# Mutating a minibinder against 4-oxalocrotonate tautomerase

The target was bacterial 4-oxalocrotonate tautomerase: MPLARIDLIEGKSAEYRRTIADVVYDKMIECLGVPEDRFQTISEHKAENFLFDADYLGIHRSENCIFIQLIFLDVATPEQKGAFYEAAVAELEERLQVRPEDVFFNLMTVQPADWSMGLGVATYVRGVPTDRLDPNSIPH

The starting minibinder was: MKEEIIKEIKYLLRVIAEKFGLSETIAYIMFRYLKNGVKRGRADNATSFIYQMLPYNHPELAADFAQELEENGGKSDIDAILKFLRRAARKAQ

The predicted pose of the binder on its target:
Amino acid sequence: MPLARIDLIEGKSAEYRRTIADVVYDKMIECLGVPEDRFQTISEHKAENFLFDADYLGIHRSENCIFIQLIFLDVATPEQKGAFYEAAVAELEERLQVRPEDVFFNLMTVQPADWSMGLGVATYVRGVPTDRLDPNSIPH
Amino acid sequence: MKEEIIKEIKYLLRVIAEKFGLSETIAYIMFRYLKNGVKRGRADNATSFIYQMLPYNHPELAADFAQELEENGGKSDIDAILKFLRRAARKAQ
Repeated sequence: MPLARIDLIEGKSAEYRRTIADVVYDKMIECLGVPEDRFQTISEHKAENFLFDADYLGIHRSENCIFIQLIFLDVATPEQKGAFYEAAVAELEERLQVRPEDVFFNLMTVQPADWSMGLGVATYVRGVPTDRLDPNSIPH
Repeated sequence: MKEEIIKEIKYLLRVIAEKFGLSETIAYIMFRYLKNGVKRGRADNATSFIYQMLPYNHPELAADFAQELEENGGKSDIDAILKFLRRAARKAQ
């Protein structure tokens, strides 16, 4: 189950922001092989609070720069992560005219014990009460 | 055919969870990874999830899973995972 954090400078429409989130969601399922669970935040910042190096590594970023972080278990290969970057950027460029130079990714992998999905429990370690699970997914 | 495989995986995980005391939460999430793997023809992500989760409480099943992949030439594919699940379910009988 990934958590996605999306950060950009304020001023884009709700549809623009939602499209970024939808692309990230669709491509992480397609490329990283994670289930269709969805946990995302979109944070807008005043320009004075969104700091980026406009030219680091000769990549020329604009004020349309978007930070995208995924936090998930270490379930994807380096090749799958590369495919995710390429596919997400291509879709963002096609749908929103976002330049590839303006998309900044970090994929952070964590251990199973680092997740509490609710109820104050380490979900992967302890589980949740059986009566909360979807009976159509697992028998009982 | 994909739907038949997904149905079998669901059944096998039910049997394994009941008999080995595999956490129903883990079995539920394993099923979701495997279903996506079947639909996309890719087992790597489900394999990695299984490797991370089984040793916590089920080291014997983790060893059986590792052995199945070794017998499959070190390759993770849906057929190897199915073979593991079928064997684990039979042990539960």

Every structure and binding outcome here was predicted by computer, and none was measured.

## Step 1: Y28->F/R42->E

The Y28->F/R42->E change to the binder seemed to hurt predicted binding. Y28 had rested against target S137 and I138, and R42 had hydrogen-bonded to the backbone of target E30. The variant could not be placed reliably, so either the missing hydroxyl or the reversed charge may have mattered. The starting design remained the parent sequence.

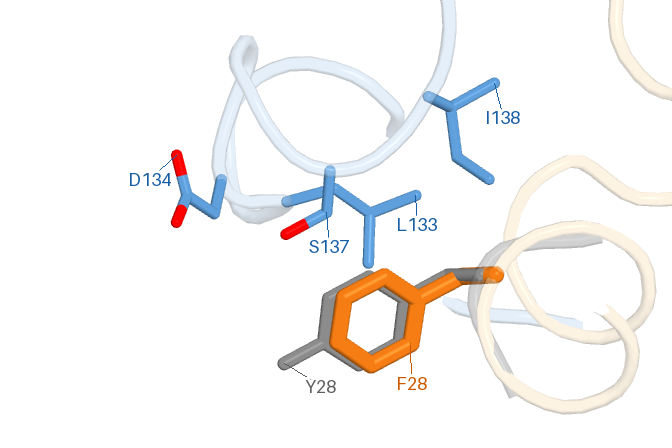
Y28->F is shown near target L133, S137 and I138, with the old side chain gray, the new one orange and target residues blue. Here and below, any dashes link polar atoms that lie close in one sampled model; some don't hold up in repeat predictions, and the text doesn't count them.

## Step 2: R32->K/R42->K

R32->K/R42->K gave a better predicted binder and became the parent sequence. K32 preserved the contact with target P35 and the salt bridge to target D37, while K42 made no lasting contact. Binder R40 now bonded to the backbone of target E30, and binder N36 gained contacts with target I29 and G33. That rearrangement may have helped, though neither mutation was tested alone.

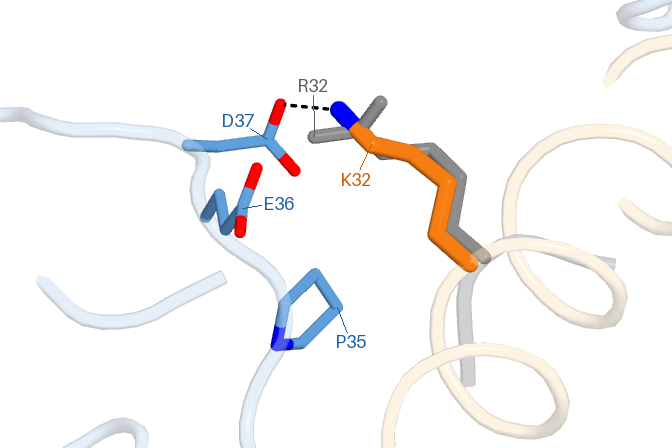
R32->K is shown with target P35, E36 and D37.

## Step 3: Y28->L/N36->D

The Y28->L/N36->D variant was predicted to associate far less readily than the parent sequence and was dropped, with no dependable bound structure. Y28 had touched target P139, and N36 had hydrogen-bonded to the target backbone at I29, G33 and V34. An aspartate side chain cannot donate to backbone carbonyls, a plausible cost alongside the loss of the aromatic ring.

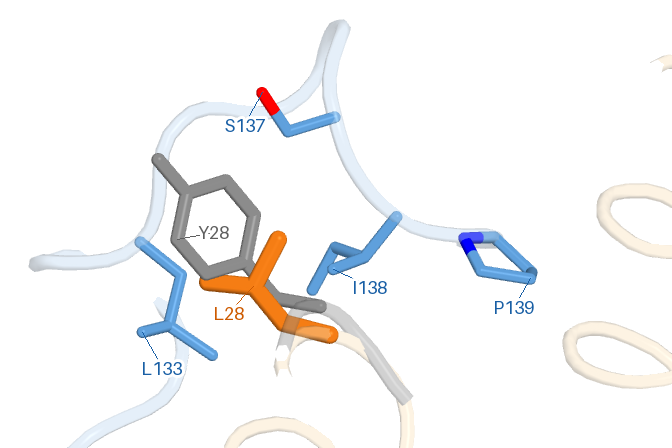
Y28->L is shown with target L133, I138 and P139.

## Step 4: R40->E/N45->H

The R40->E/N45->H change appeared to hurt badly in the model and was discarded. R40 had bonded to the backbone of target E30, while N45, on the third helix, had bonded to target Q80 and the backbone of target L32 and V75. No clear binding mode emerged. Glutamate may have repelled nearby acids, and histidine may have fitted the asparagine's site poorly.

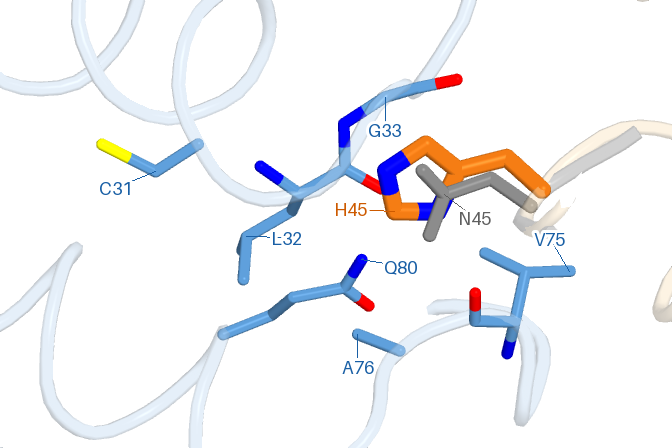
N45->H is shown with target L32, G33, V75 and Q80.

## Step 5: S23->N

S23->N made a better binder by prediction and was kept. In this binder loop, serine had only grazed target G127, and asparagine only grazed target R126 and G127. Elsewhere, binder Y28 regained target I138 and binder Y33 picked up target V34. The local contacts did not explain the gain.

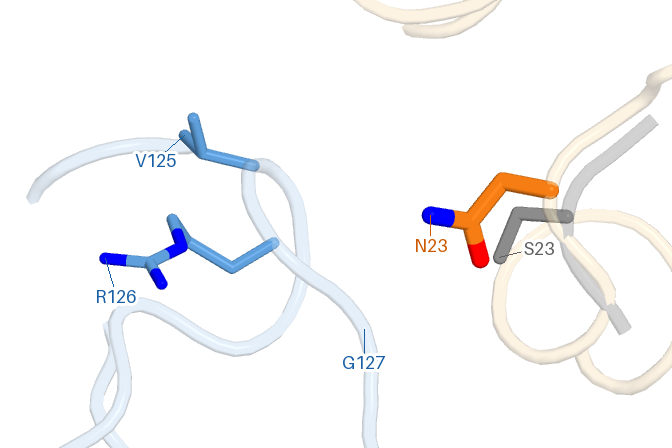
S23->N is shown with target V125, R126 and G127.

## Step 6: N23->Q

The N23->Q variant was expected to associate less readily, so N23 stayed. The longer amide did reach the backbone of target G127, and binder K42 gained contacts with target E30 and G33. However, binder Y33 lost target V34, and binder N36 lost its bond to target I29 and its packing against G33. Those losses may have outweighed the gains.

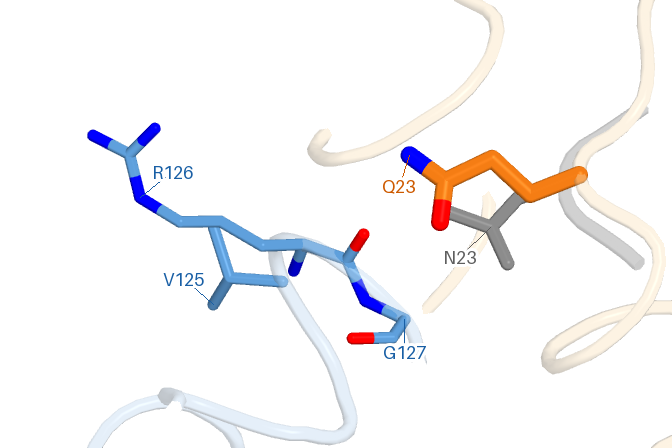
N23->Q is shown with target V125, R126 and G127.

## Step 7: Y33->R/S48->G/F49->L

The Y33->R/S48->G/F49->L change was predicted to hurt severely and was rejected. Y33 had covered target G33 through P35, S48 had met target D74 and V75, and F49 had lain against target L73 and Y124. The variant's placement was uncertain. Removing aromatic surface and putting glycine into a helix could both have contributed.

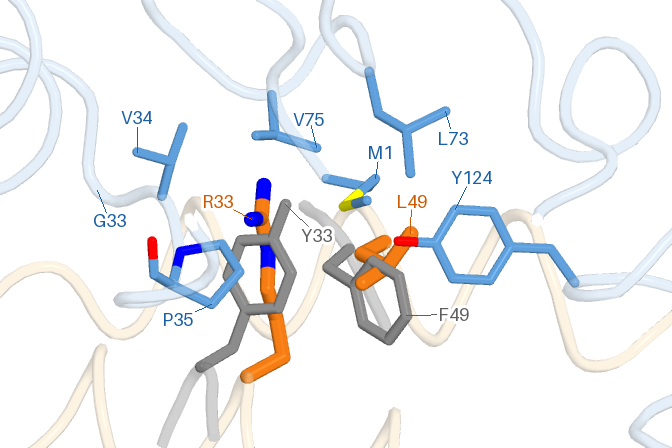
Y33->R/F49->L is shown with target P35, L73, V75 and Y124.

## Step 8: Y28->Q/Y33->F/F49->N/M53->Q

Y28->Q/Y33->F/F49->N/M53->Q gave a much worse predicted binder, with no trustworthy complex, and was set aside. Y33 lost only its hydroxyl, but polar amides replaced Y28 beside target I138, F49 beside target L73 and Y124, and M53 beside target P112 and Y124. These largely nonpolar surfaces probably offered the amides little in return for shedding water.

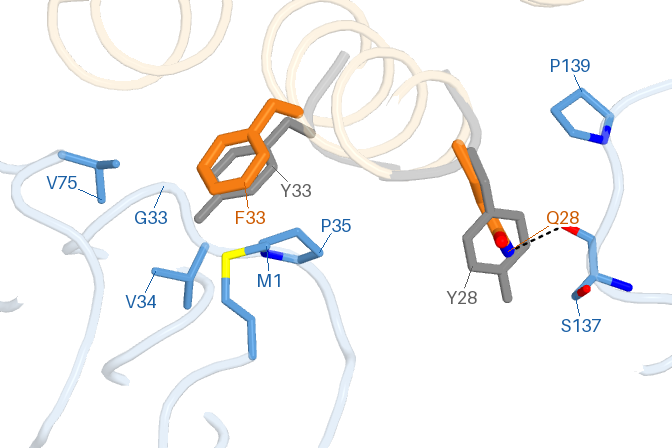
Y28->Q/Y33->F is shown with target P35, V75, S137 and P139.

## Step 9: K10->S/R14->L/Y33->L/Q52->L

The K10->S/R14->L/Y33->L/Q52->L variant was computed to associate far less readily and went no further. K10 had touched target I138 and P139, while R14 had only brushed that I138. Y33 had covered the target's P35 loop, and Q52 had bonded to the backbone of target D74, which leucine's side chain cannot do. Without a reliable structure, the cause stayed open.

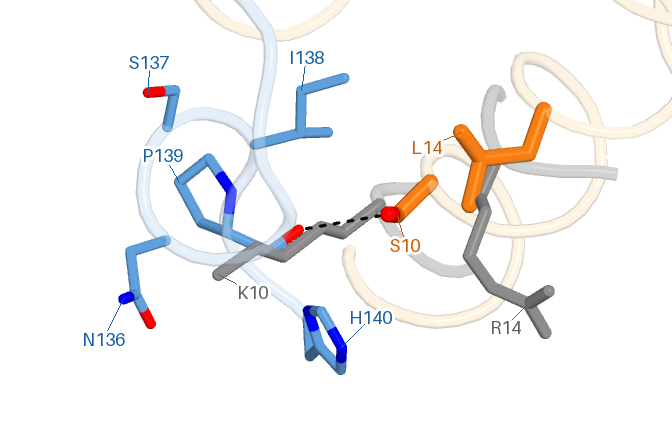
K10->S/R14->L is shown with target I138, P139 and H140.

## Step 10: I5->E/E24->P/S48->K/M53->I

The I5->E/E24->P/S48->K/M53->I change seemed to help predicted binding, and all four mutations entered the parent sequence. Position 5 made no stable target contact before or after. P24 still met target L133, I53 still met target P112 and Y124, and K48 kept target V75 but lost the bond to D74. Meanwhile, binder N23 settled against target G127 and bonded to the backbone of target V128. Proline may have steadied the neighboring loop, but its effect was not isolated.

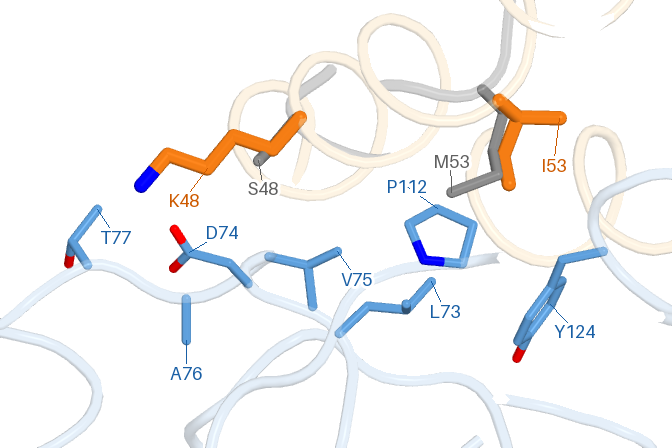
S48->K/M53->I is shown with target D74, V75, P112 and Y124.

## Step 11: N23->D

N23->D produced a worse binder in the model and was not kept. Aspartate lost the bond to the backbone of target V128 and merely skimmed target R126 and G127, while binder P24 came away from target L133. With size almost unchanged, the new charge or the missing hydrogen-bond donor was the likely cause.

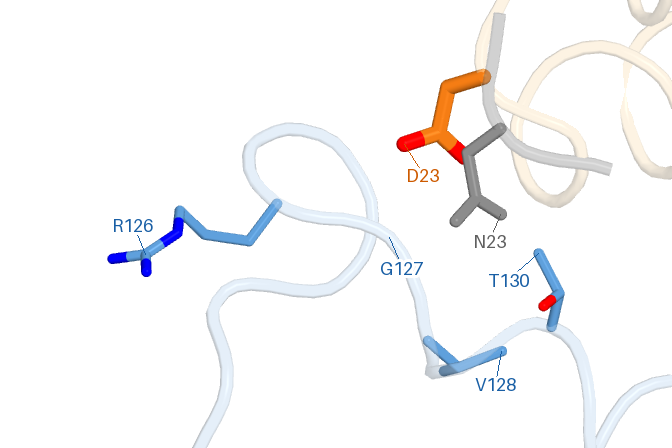
N23->D is shown with target R126, G127 and V128.

## Step 12: K10->A/F49->W

The K10->A/F49->W variant was predicted to associate about as readily as the parent sequence, which stayed in place. A10 kept target P139 but lost H140, and W49 kept target Y124 while trading L73 for V75. Binder R14 gained a backbone bond to target I138 as binder N23 lost its bond to target V128, so gains and losses may have cancelled.

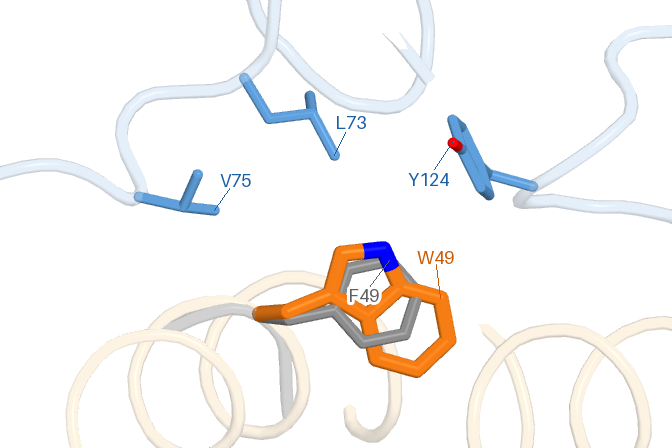
F49->W is shown with target L73, V75 and Y124.

## Step 13: Y33->F/R40->K/K42->N/F49->L

The Y33->F/R40->K/K42->N/F49->L change appeared to hurt modelled binding and was dropped. F33 retained target P35 and V75, but K40 exchanged a salt bridge with target E36 for backbone bonds to target I29 and E30. N42 let go of target E30 and G33, and L49 lost target Y124 and scarcely reached L73. Any of these losses could have contributed.

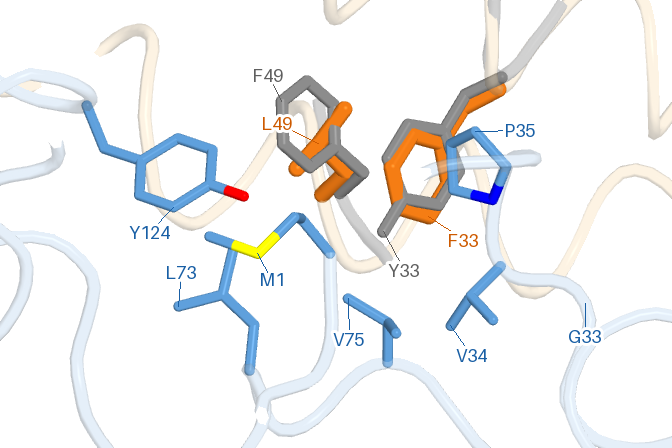
Y33->F/F49->L is shown with target P35, L73, V75 and Y124.

## Step 14: Y28->M/I53->R

Y28->M/I53->R gave a far worse predicted binder and was rejected. M28 held target P139 but lost I138. R53 bonded to the backbone of target Y124 and V125, giving up the packing against target P112 and Y124, and binder F49 lost that tyrosine too. The new hydrogen bonds apparently did not repay the lost nonpolar contact.

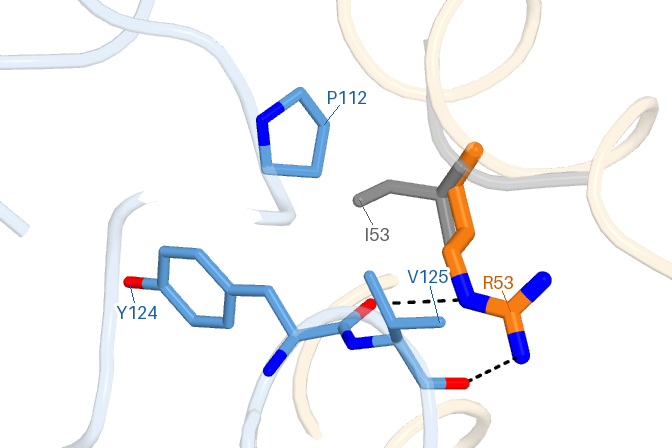
I53->R is shown with target P112, Y124 and V125.

## Step 15: N45->E

The N45->E variant was expected to associate far less readily, so N45 stayed. Glutamate touched target G33 and V75 and still bonded to target Q80, but the backbone bonds to target L32 and V75 disappeared. This lone mutation suggested that the site needed a short, neutral amide able to both donate and accept hydrogen bonds.

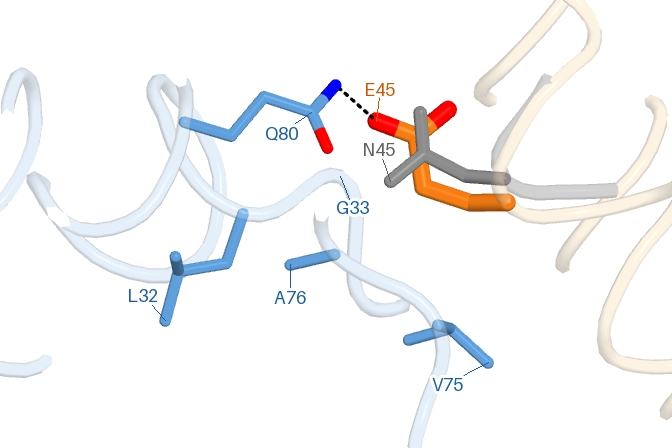
N45->E is shown with target L32, G33, V75 and Q80.

## Step 16: R40->Y

The R40->Y change was predicted to help greatly and was carried forward. Arginine had formed a salt bridge with target E36, whereas tyrosine lay against target I29 and E30, on a helix. Binder K39 took over the salt bridge, and binder N36 gained contacts with target I29 and G33. The ring probably added buried surface while its neighbor preserved the charge pairing.

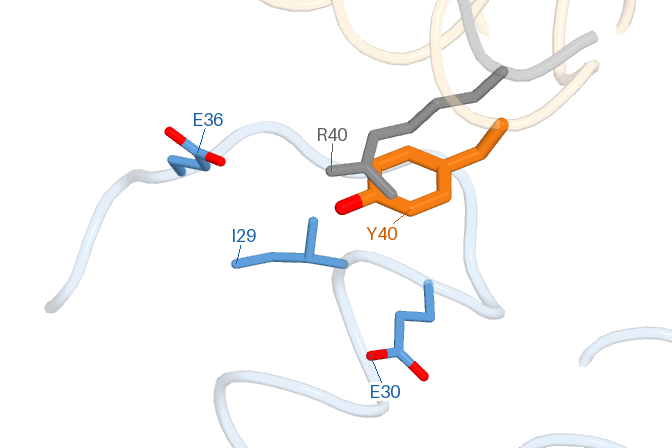
R40->Y is shown with target I29, E30 and E36.

## Step 17: A66->K

A66->K brought essentially no change in predicted binding and was not adopted. Position 66 sat on the binder's fourth helix, where neither side chain made a persistent contact with the target.

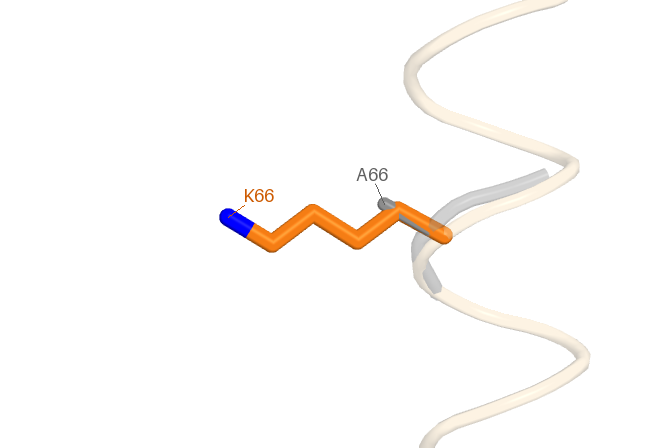
A66->K is shown with no target residue near enough to draw.

## Step 18: Y33->Q/N45->E/F49->L/Y56->F

The Y33->Q/N45->E/F49->L/Y56->F variant was computed to associate much less readily, had no convincing bound arrangement, and was discarded. Y33 had engaged target M1 and P35, F49 target L73 and Y124, and Y56 target P112 and V125. N45->E alone had already broken backbone bonds and fared badly, so this step said little about the other mutations.

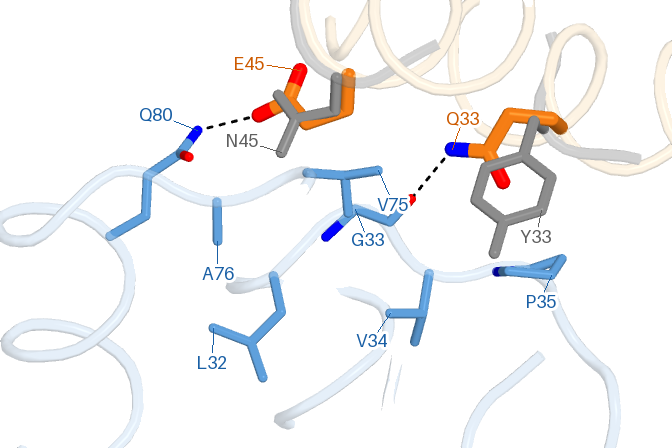
Y33->Q/N45->E is shown with target L32, P35, V75 and Q80.

## Step 19: K10->M/I29->M/F49->A

The K10->M/I29->M/F49->A change seemed to help in the model and was kept. M10 retained target H140 but lost P139, and binder M29 reached target T123 as well as Y124. A49 gave up target L73 and Y124 and only grazed V75, while binder Y33 gained a hydrogen bond to target Y124. Removing the phenyl ring may have let its neighbors repack, though no mutation could be credited alone.

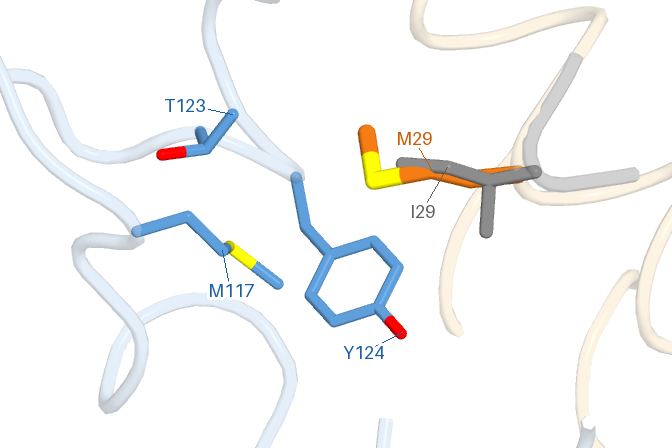
Binder I29->M is shown with target M117, T123 and Y124.

## The resulting design

The best design came from step 19 and was predicted to bind far better than the start, with a confidently modelled interface. It carried I5->E/K10->M/S23->N/E24->P/I29->M/R32->K/R40->Y/R42->K/S48->K/F49->A/M53->I.

Its sequence was: MKEEEIKEIMYLLRVIAEKFGLNPTIAYMMFKYLKNGVKYGKADNATKAIYQILPYNHPELAADFAQELEENGGKSDIDAILKFLRRAARKAQ

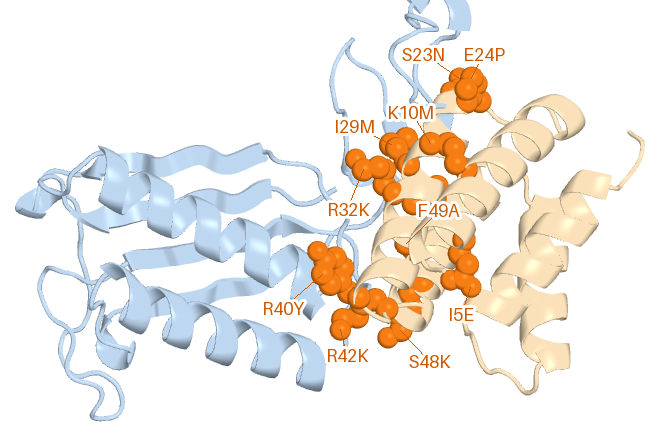
The whole final complex is shown with the target pale blue, the binder pale orange and side chains that differ from the start as orange spheres.

## What this target wanted from a binder

The predictions favored an interface carried by the binder's second and third helices, with short, neutral amides facing exposed target backbone. The clearest case was binder N45, bridging target L32, V75 and Q80. Asparagine also beat serine, glutamine and aspartate at binder position 23. Binder N36 played a similar role, although it was never mutated alone.

Around those bonds, the predictions favored aromatic and nonpolar packing: binder Y40 against target I29 and E30, Y28 against target I138 and P139, Y33 against target P35, and M29 and I53 around target Y124. Of these, only Y40 had its benefit isolated. Binder K32 and K39 supplied positive partners for target D37 and E36. Binder position 49 did not require a ring, at least alongside the methionines that arrived with A49.

The predictions disfavored acids in place of the backbone-binding asparagines. On the weaker evidence of combined mutations, they also disfavored replacing binder Y28 or Y33, or putting a polar or charged side chain at binder position 53.